# Designing a nanobody against the tellurite resistance protein TehB

The target is TehB from Rhodobacterales, possibly a single domain of it: MRPAVPSTLQKYSESPLFDQDTVPDALLRDHNTKAGVWGLIVVSEGALTYLRDAHPAQIVTADAPAVIYPEEPHSVHPKGKVRFKVEFYRLPKEGEAE

The starting nanobody, numbered sequentially rather than by an antibody scheme: QVQLVETGGGLVQTGGSLRLSCKASGRGASNYVMGWFRQAPGKERDFVAKIGWDGSSTTYADSVKGRFTISRDNASNMVYLLMNNLKPEDTAVYYCAAAFPPPPDPEDVEEWDYWGQGTQVTVSS

Nothing here was measured: every structure and every effect on binding is a model's prediction.

## F100I

Is the F100I variant predicted to strengthen or weaken binding to the target?

Result: Predicted to strengthen it. In the binder's CDR3 loop, Phe100 lies against target Ser15, Phe18, Pro24, Leu27 and Phe88, with a backbone hydrogen bond to His31. Isoleucine touches only target Leu27 and His31, but binder Asp105 gains a salt bridge to target Lys34. The smaller hydrophobic side chain may let the loop settle differently. This design becomes the parent sequence, on which the next mutation is made.

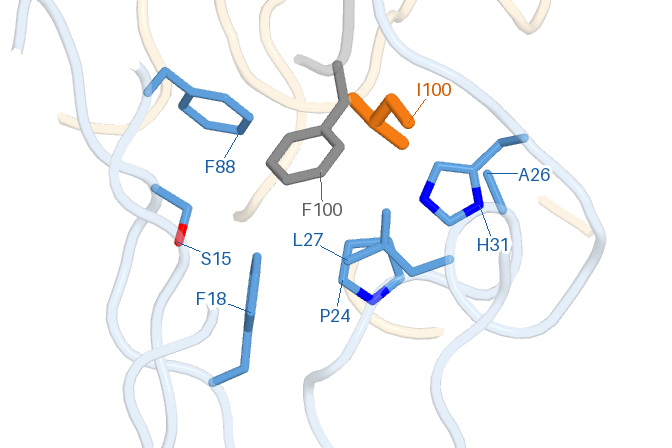
F100I near target Phe18, Pro24, Leu27, His31 and Phe88, with the old side chain gray, the new one orange and target residues blue. Each close-up shows one of several predicted models, with close polar atoms joined by dashes; the text goes by what most predictions agree on, which may be fewer bonds.

## P104I

Does P104I strengthen the binder's hold on the target?

Result: Yes, predicted binding strengthens. In the parent sequence, Pro104 of CDR3 has no lasting contact with the target. Isoleucine reaches target Tyr12 and Arg90, whose aromatic ring and long aliphatic stem plausibly suit a branched hydrocarbon. The mutation is kept.

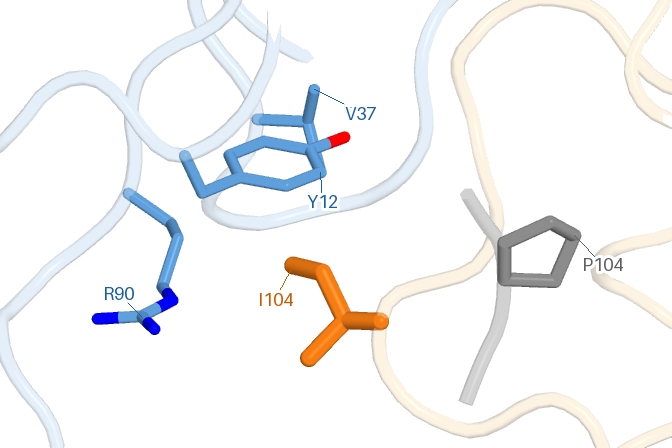
P104I near target Tyr12, Val37 and Arg90, with the old binder overlaid on the new pose.

## I100F, P102D and I104P

Would I100F, P102D and I104P together hurt binding?

Result: Yes, they are predicted to hurt it badly. Binder Phe100 touches target Leu27, His31 and Phe88, and Pro104 meets the same Tyr12 and Arg90 as isoleucine. Binder Asp102 hydrogen-bonds to target Ser13 but loses proline's packing with Tyr12 and Phe88. Since the design also undoes both earlier gains, we cannot single out the aspartate. The parent sequence stands.

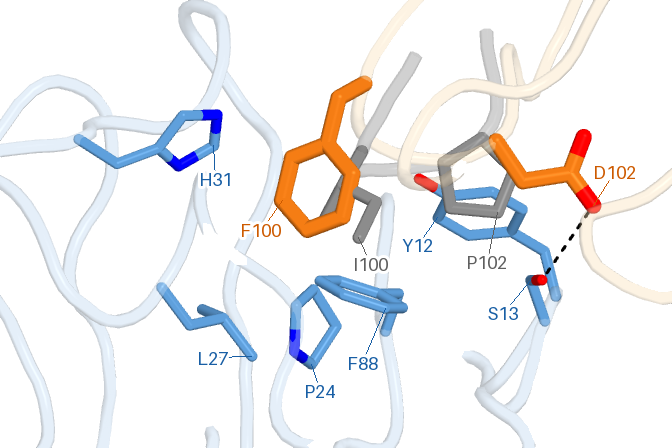
I100F and P102D near target Tyr12, Ser13, Leu27, His31 and Phe88.

## P101Y

Is P101Y likely to be harmful to binding?

Result: Yes, likely very harmful. Pro101 in CDR3 rests against target Thr33, Val37 and Phe88. Tyrosine leaves Val37, reaches target Leu27 and Asn32, and hydrogen-bonds to His31 and His74. Meanwhile, binder Ile100 loses its backbone hydrogen bond to target His31. Fitting the ring here may disturb the loop, and the mutation is dropped.

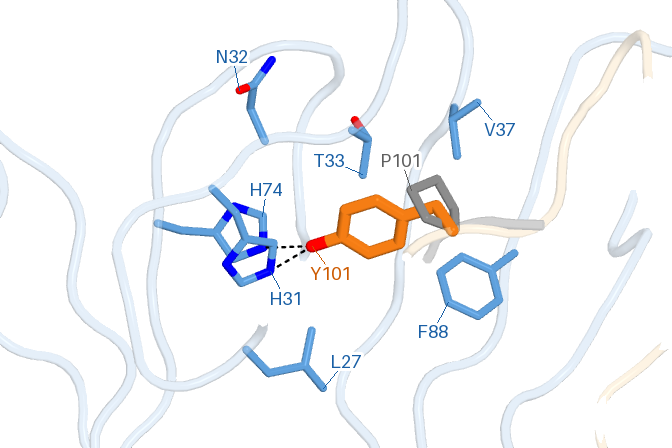
P101Y among target His31, Thr33, Val37, His74 and Phe88.

## R27Q

Is R27Q predicted to strengthen or weaken binding?

Result: Predicted to strengthen it. Arg27 in the binder's CDR1 forms a salt bridge with target Asp25 and touches Val23 and Leu28. Glutamine gives up these interactions but keeps hydrogen bonds to the backbone of target Gln20 and Asp25, adds one to the Val23 backbone, and touches Asp21. A shorter, neutral amide may fit this stretch of backbone better. Gln27 joins the parent sequence.

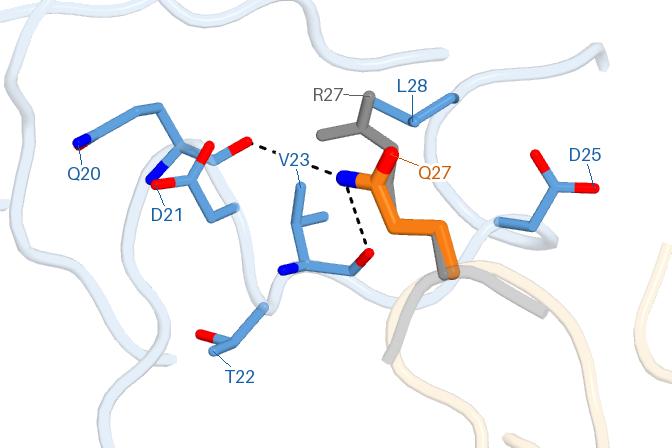
R27Q beside target Gln20, Asp21, Val23 and Asp25.

## P102E

Does P102E tighten the binder's grip?

Result: No, predicted binding gets much weaker. Binder Pro102 nestles against target Tyr12, Ser13 and Phe88, and its backbone hydrogen-bonds to Tyr12. Glutamate retains only the Phe88 contact, and binder Pro101 loses target Val37. Proline's rigid ring may hold the loop in place in this context. The parent sequence is unchanged.

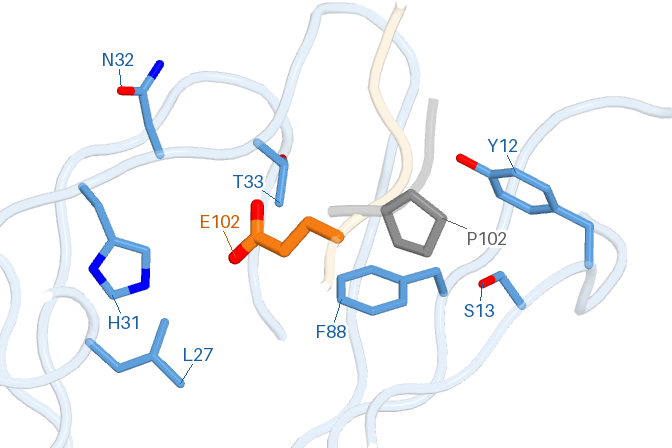
P102E near target Tyr12, Ser13 and Phe88.

## I104E

Would I104E hurt how this binder sticks to the target?

Result: Yes, it is predicted to hurt. Binder Ile104 now touches target Tyr12, Val37 and Arg90. Glutamate gains a salt bridge with Arg90 and a backbone hydrogen bond to target Lys93, but loses Val37. The charge pair probably fails to repay the lost hydrophobic contact and the cost of shedding water. Isoleucine stays.

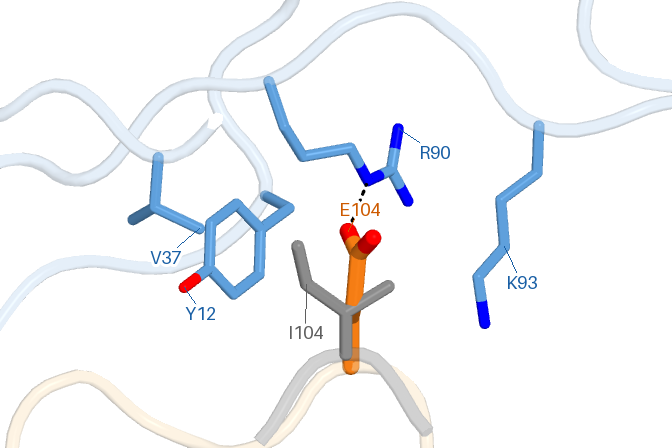
I104E near target Tyr12, Val37, Arg90 and Lys93.

## P101Y with Gln27 present

Is P101Y likely to be harmful now that the binder carries Gln27?

Result: Yes, likely very harmful. Tyrosine again abandons proline's contact with target Val37 and hydrogen-bonds to His31 and His74. The binder moves on the target, and its Gln1 and Gln27 lose hydrogen bonds to target Asp25 and Val23, respectively. Local gains seem to come at a distant cost, so Pro101 remains.

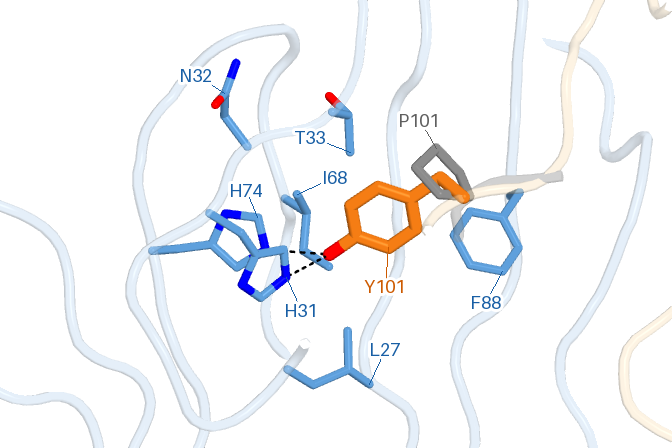
P101Y among target His31, Asn32, Thr33, His74 and Phe88.

## D54N

Is D54N predicted to strengthen or weaken binding?

Result: Neither; predicted binding stays about the same. Neither aspartate nor asparagine at this CDR2 position engages the target consistently, so the charge probably matters little. Next door, binder Trp53 trades a hydrogen bond to target Ser13 for contact with Glu14. The mutation is not adopted.

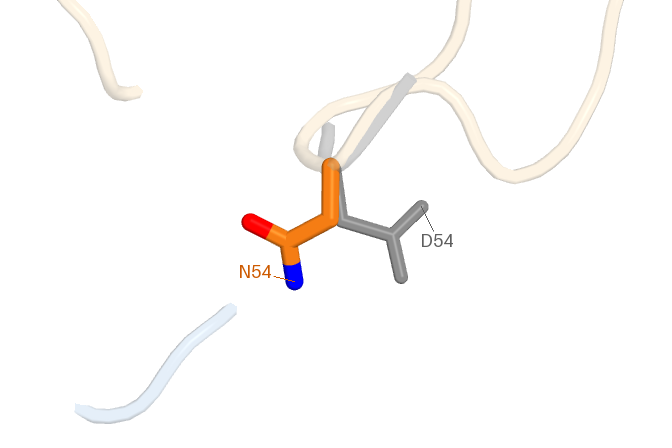
D54N, with no target residue close enough to draw.

## P102L

Does P102L strengthen the binder's hold?

Result: No, predicted binding weakens sharply. Like glutamate, leucine keeps target Phe88 but loses Tyr12 and Ser13, including the backbone hydrogen bond. The binder repositions, and its Trp53 loses target Ser13 and Phe88. That an acidic and a hydrophobic residue fare alike suggests that loop shape matters more than side-chain polarity. The parent sequence stands.

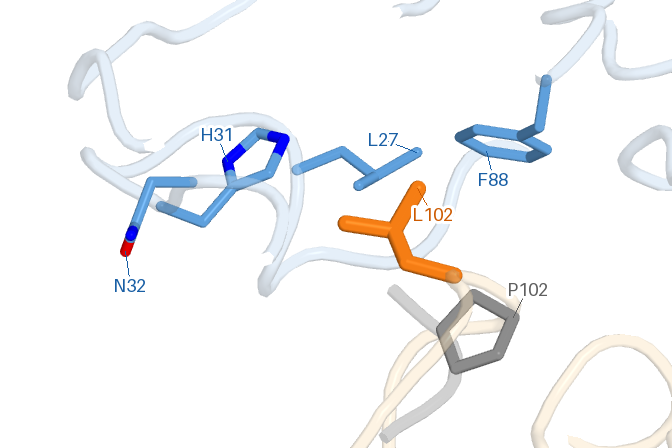
P102L near target Leu27, His31, Asn32 and Phe88, with the old binder overlaid on the new pose.

## P101W

Would P101W hurt binding?

Result: Yes, it is predicted to hurt greatly. Tryptophan keeps proline's contacts with target Thr33 and Phe88, reaches His31, Ile68 and Val86, and hydrogen-bonds to the Asn32 backbone. Yet it loses Val37, as tyrosine did, and binder Ile100 loses target Leu27. A bulky ring pointing this way may displace its neighbors. The mutation is discarded.

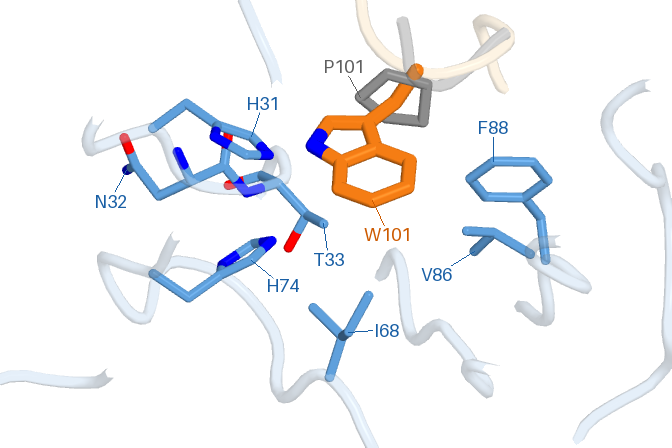
P101W among target His31, Asn32, Thr33, Ile68, Val86 and Phe88.

## P101Y, P102E and D113G

Are P101Y, P102E and D113G together likely to be harmful?

Result: No, likely beneficial. Binder Tyr101 now keeps proline's partners, target Thr33, Val37 and Phe88, and adds a hydrogen bond to the Lys34 backbone. Binder Glu102 loses target Phe88 but preserves the Ser13 contact and the backbone hydrogen bond to Tyr12. Glycine at CDR3 position 113 removes a salt bridge to target Lys34, which binder Ile104 now touches.

P101Y and P102E are each strongly unfavorable alone, so the combination may allow a different loop arrangement. D113G is never tried alone, and its share is unknown. All three enter the parent sequence.

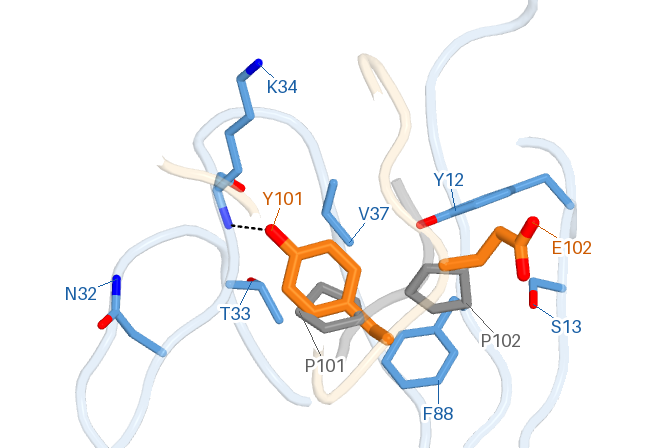
P101Y and P102E near target Tyr12, Ser13, Thr33, Lys34, Val37 and Phe88.

## Y32R

Is Y32R predicted to strengthen or weaken binding?

Result: Predicted to weaken it greatly. Tyr32 in the binder's CDR1 covers target Pro24 and Ala26 and hydrogen-bonds to the Ala26 backbone. With arginine, the model cannot place the binder reliably, so the new contacts are unknown. A flexible, charged chain probably substitutes poorly for a ring on this nonpolar patch. Tyrosine stays.

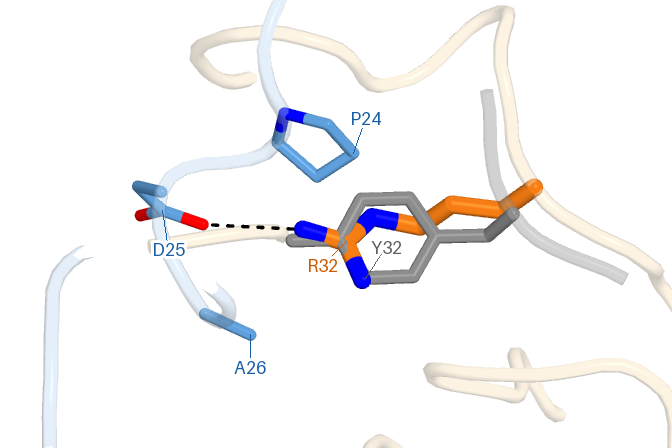
Y32R near target Pro24, Asp25 and Ala26.

## Y32I, Y101F and D105F

Do Y32I, Y101F and D105F together strengthen binding?

Result: No, predicted binding gets much weaker, and no trustworthy arrangement emerges. The binder loses the hydroxyls of Tyr32 and Tyr101, residues that hydrogen-bond to the backbone of target Ala26 and Lys34, respectively. It also loses the charge that pairs Asp105 with target Lys34. Any of these losses could matter, and none of the mutations is kept.

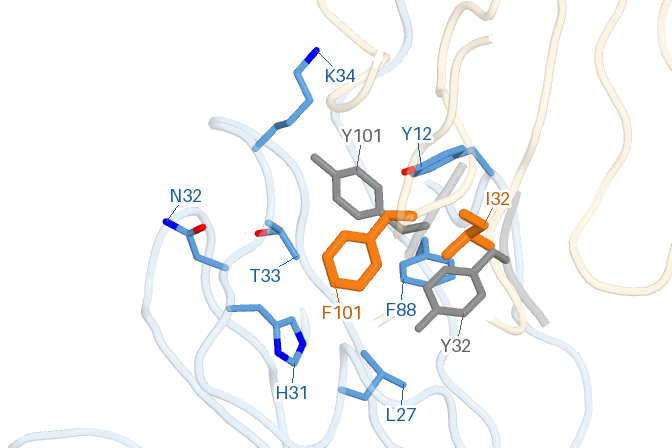
Y101F and Y32I, shown with target Tyr12, His31, Thr33, Lys34 and Phe88.

## W53E

Would W53E hurt how the binder sticks?

Result: Yes, it is predicted to hurt severely. Trp53 in CDR2 spreads across target Glu14, Ser15, Pro16 and Phe88. With glutamate, the binder's placement becomes uncertain. Losing the broad ring while bringing a negative charge near target Glu14 is a plausible cause. Tryptophan is retained.

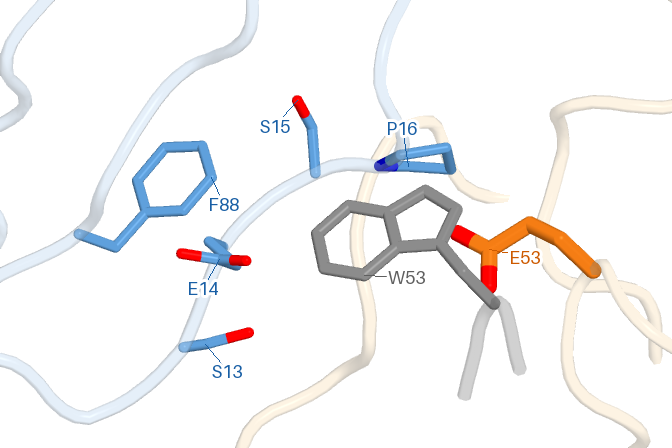
W53E near target Glu14, Ser15, Pro16 and Phe88.

## Y114G

Is Y114G likely to be harmful to binding?

Result: No, likely neutral. Tyr114 at the end of CDR3 touches only target Ala26, and glycine loses that contact, which apparently contributes little. The parent sequence keeps tyrosine.

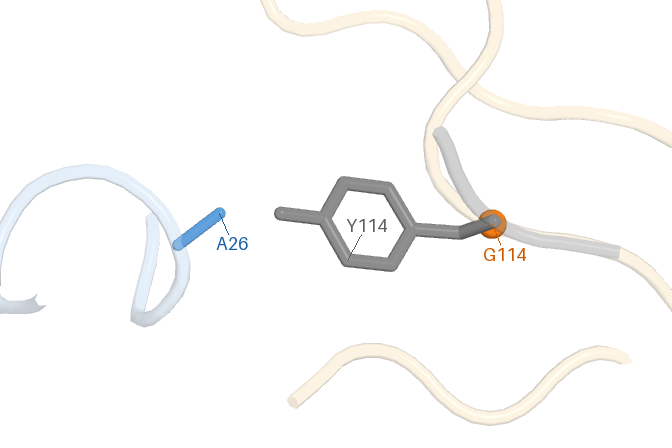
Y114G beside target Ala26.

## What this target wants from a binder

The best design carries R27Q, F100I, P101Y, P102E, P104I and D113G. It is predicted to bind far better than the starting nanobody, with a confidently modelled interface.

Its sequence is: QVQLVETGGGLVQTGGSLRLSCKASGQGASNYVMGWFRQAPGKERDFVAKIGWDGSSTTYADSVKGRFTISRDNASNMVYLLMNNLKPEDTAVYYCAAAIYEPIDPEDVEEWGYWGQGTQVTVSS

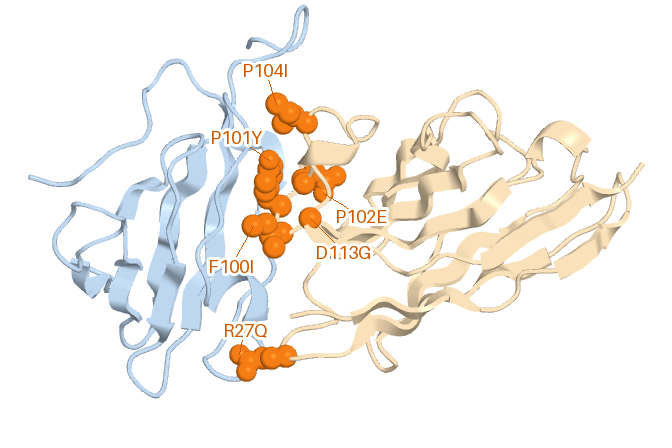
The final complex, with the target pale blue, the binder pale orange and side chains that differ from the start as orange spheres.

The predictions favor aromatic anchors in the binder's first two loops: Tyr32 over target Pro24 and Ala26, and Trp53 across target Glu14 to Pro16 and Phe88. At binder position 27, they prefer a neutral amide that hydrogen-bonds to the target's backbone.

In CDR3, they favor branched hydrophobic side chains, with Ile100 against target Leu27 and His31, and Ile104 against target Tyr12, Val37 and Arg90. Binder positions 101 and 102 do best when they preserve contact with target Val37 and the backbone hydrogen bond to target Tyr12. Prolines achieve this, as do Tyr101 and Glu102 together with Gly113. Binder Asp105, Asp108 and Glu111 form salt bridges with target Lys34, though their individual worth is untested, while positions 54 and 114 appear tolerant.

The predictions argue against replacing the aromatic anchors or Ile104 with charged residues, and against changing either Pro101 or Pro102 alone. They also caution against judging a mutation by its added contacts or salt bridges, since the fit of the whole loop seems to matter more.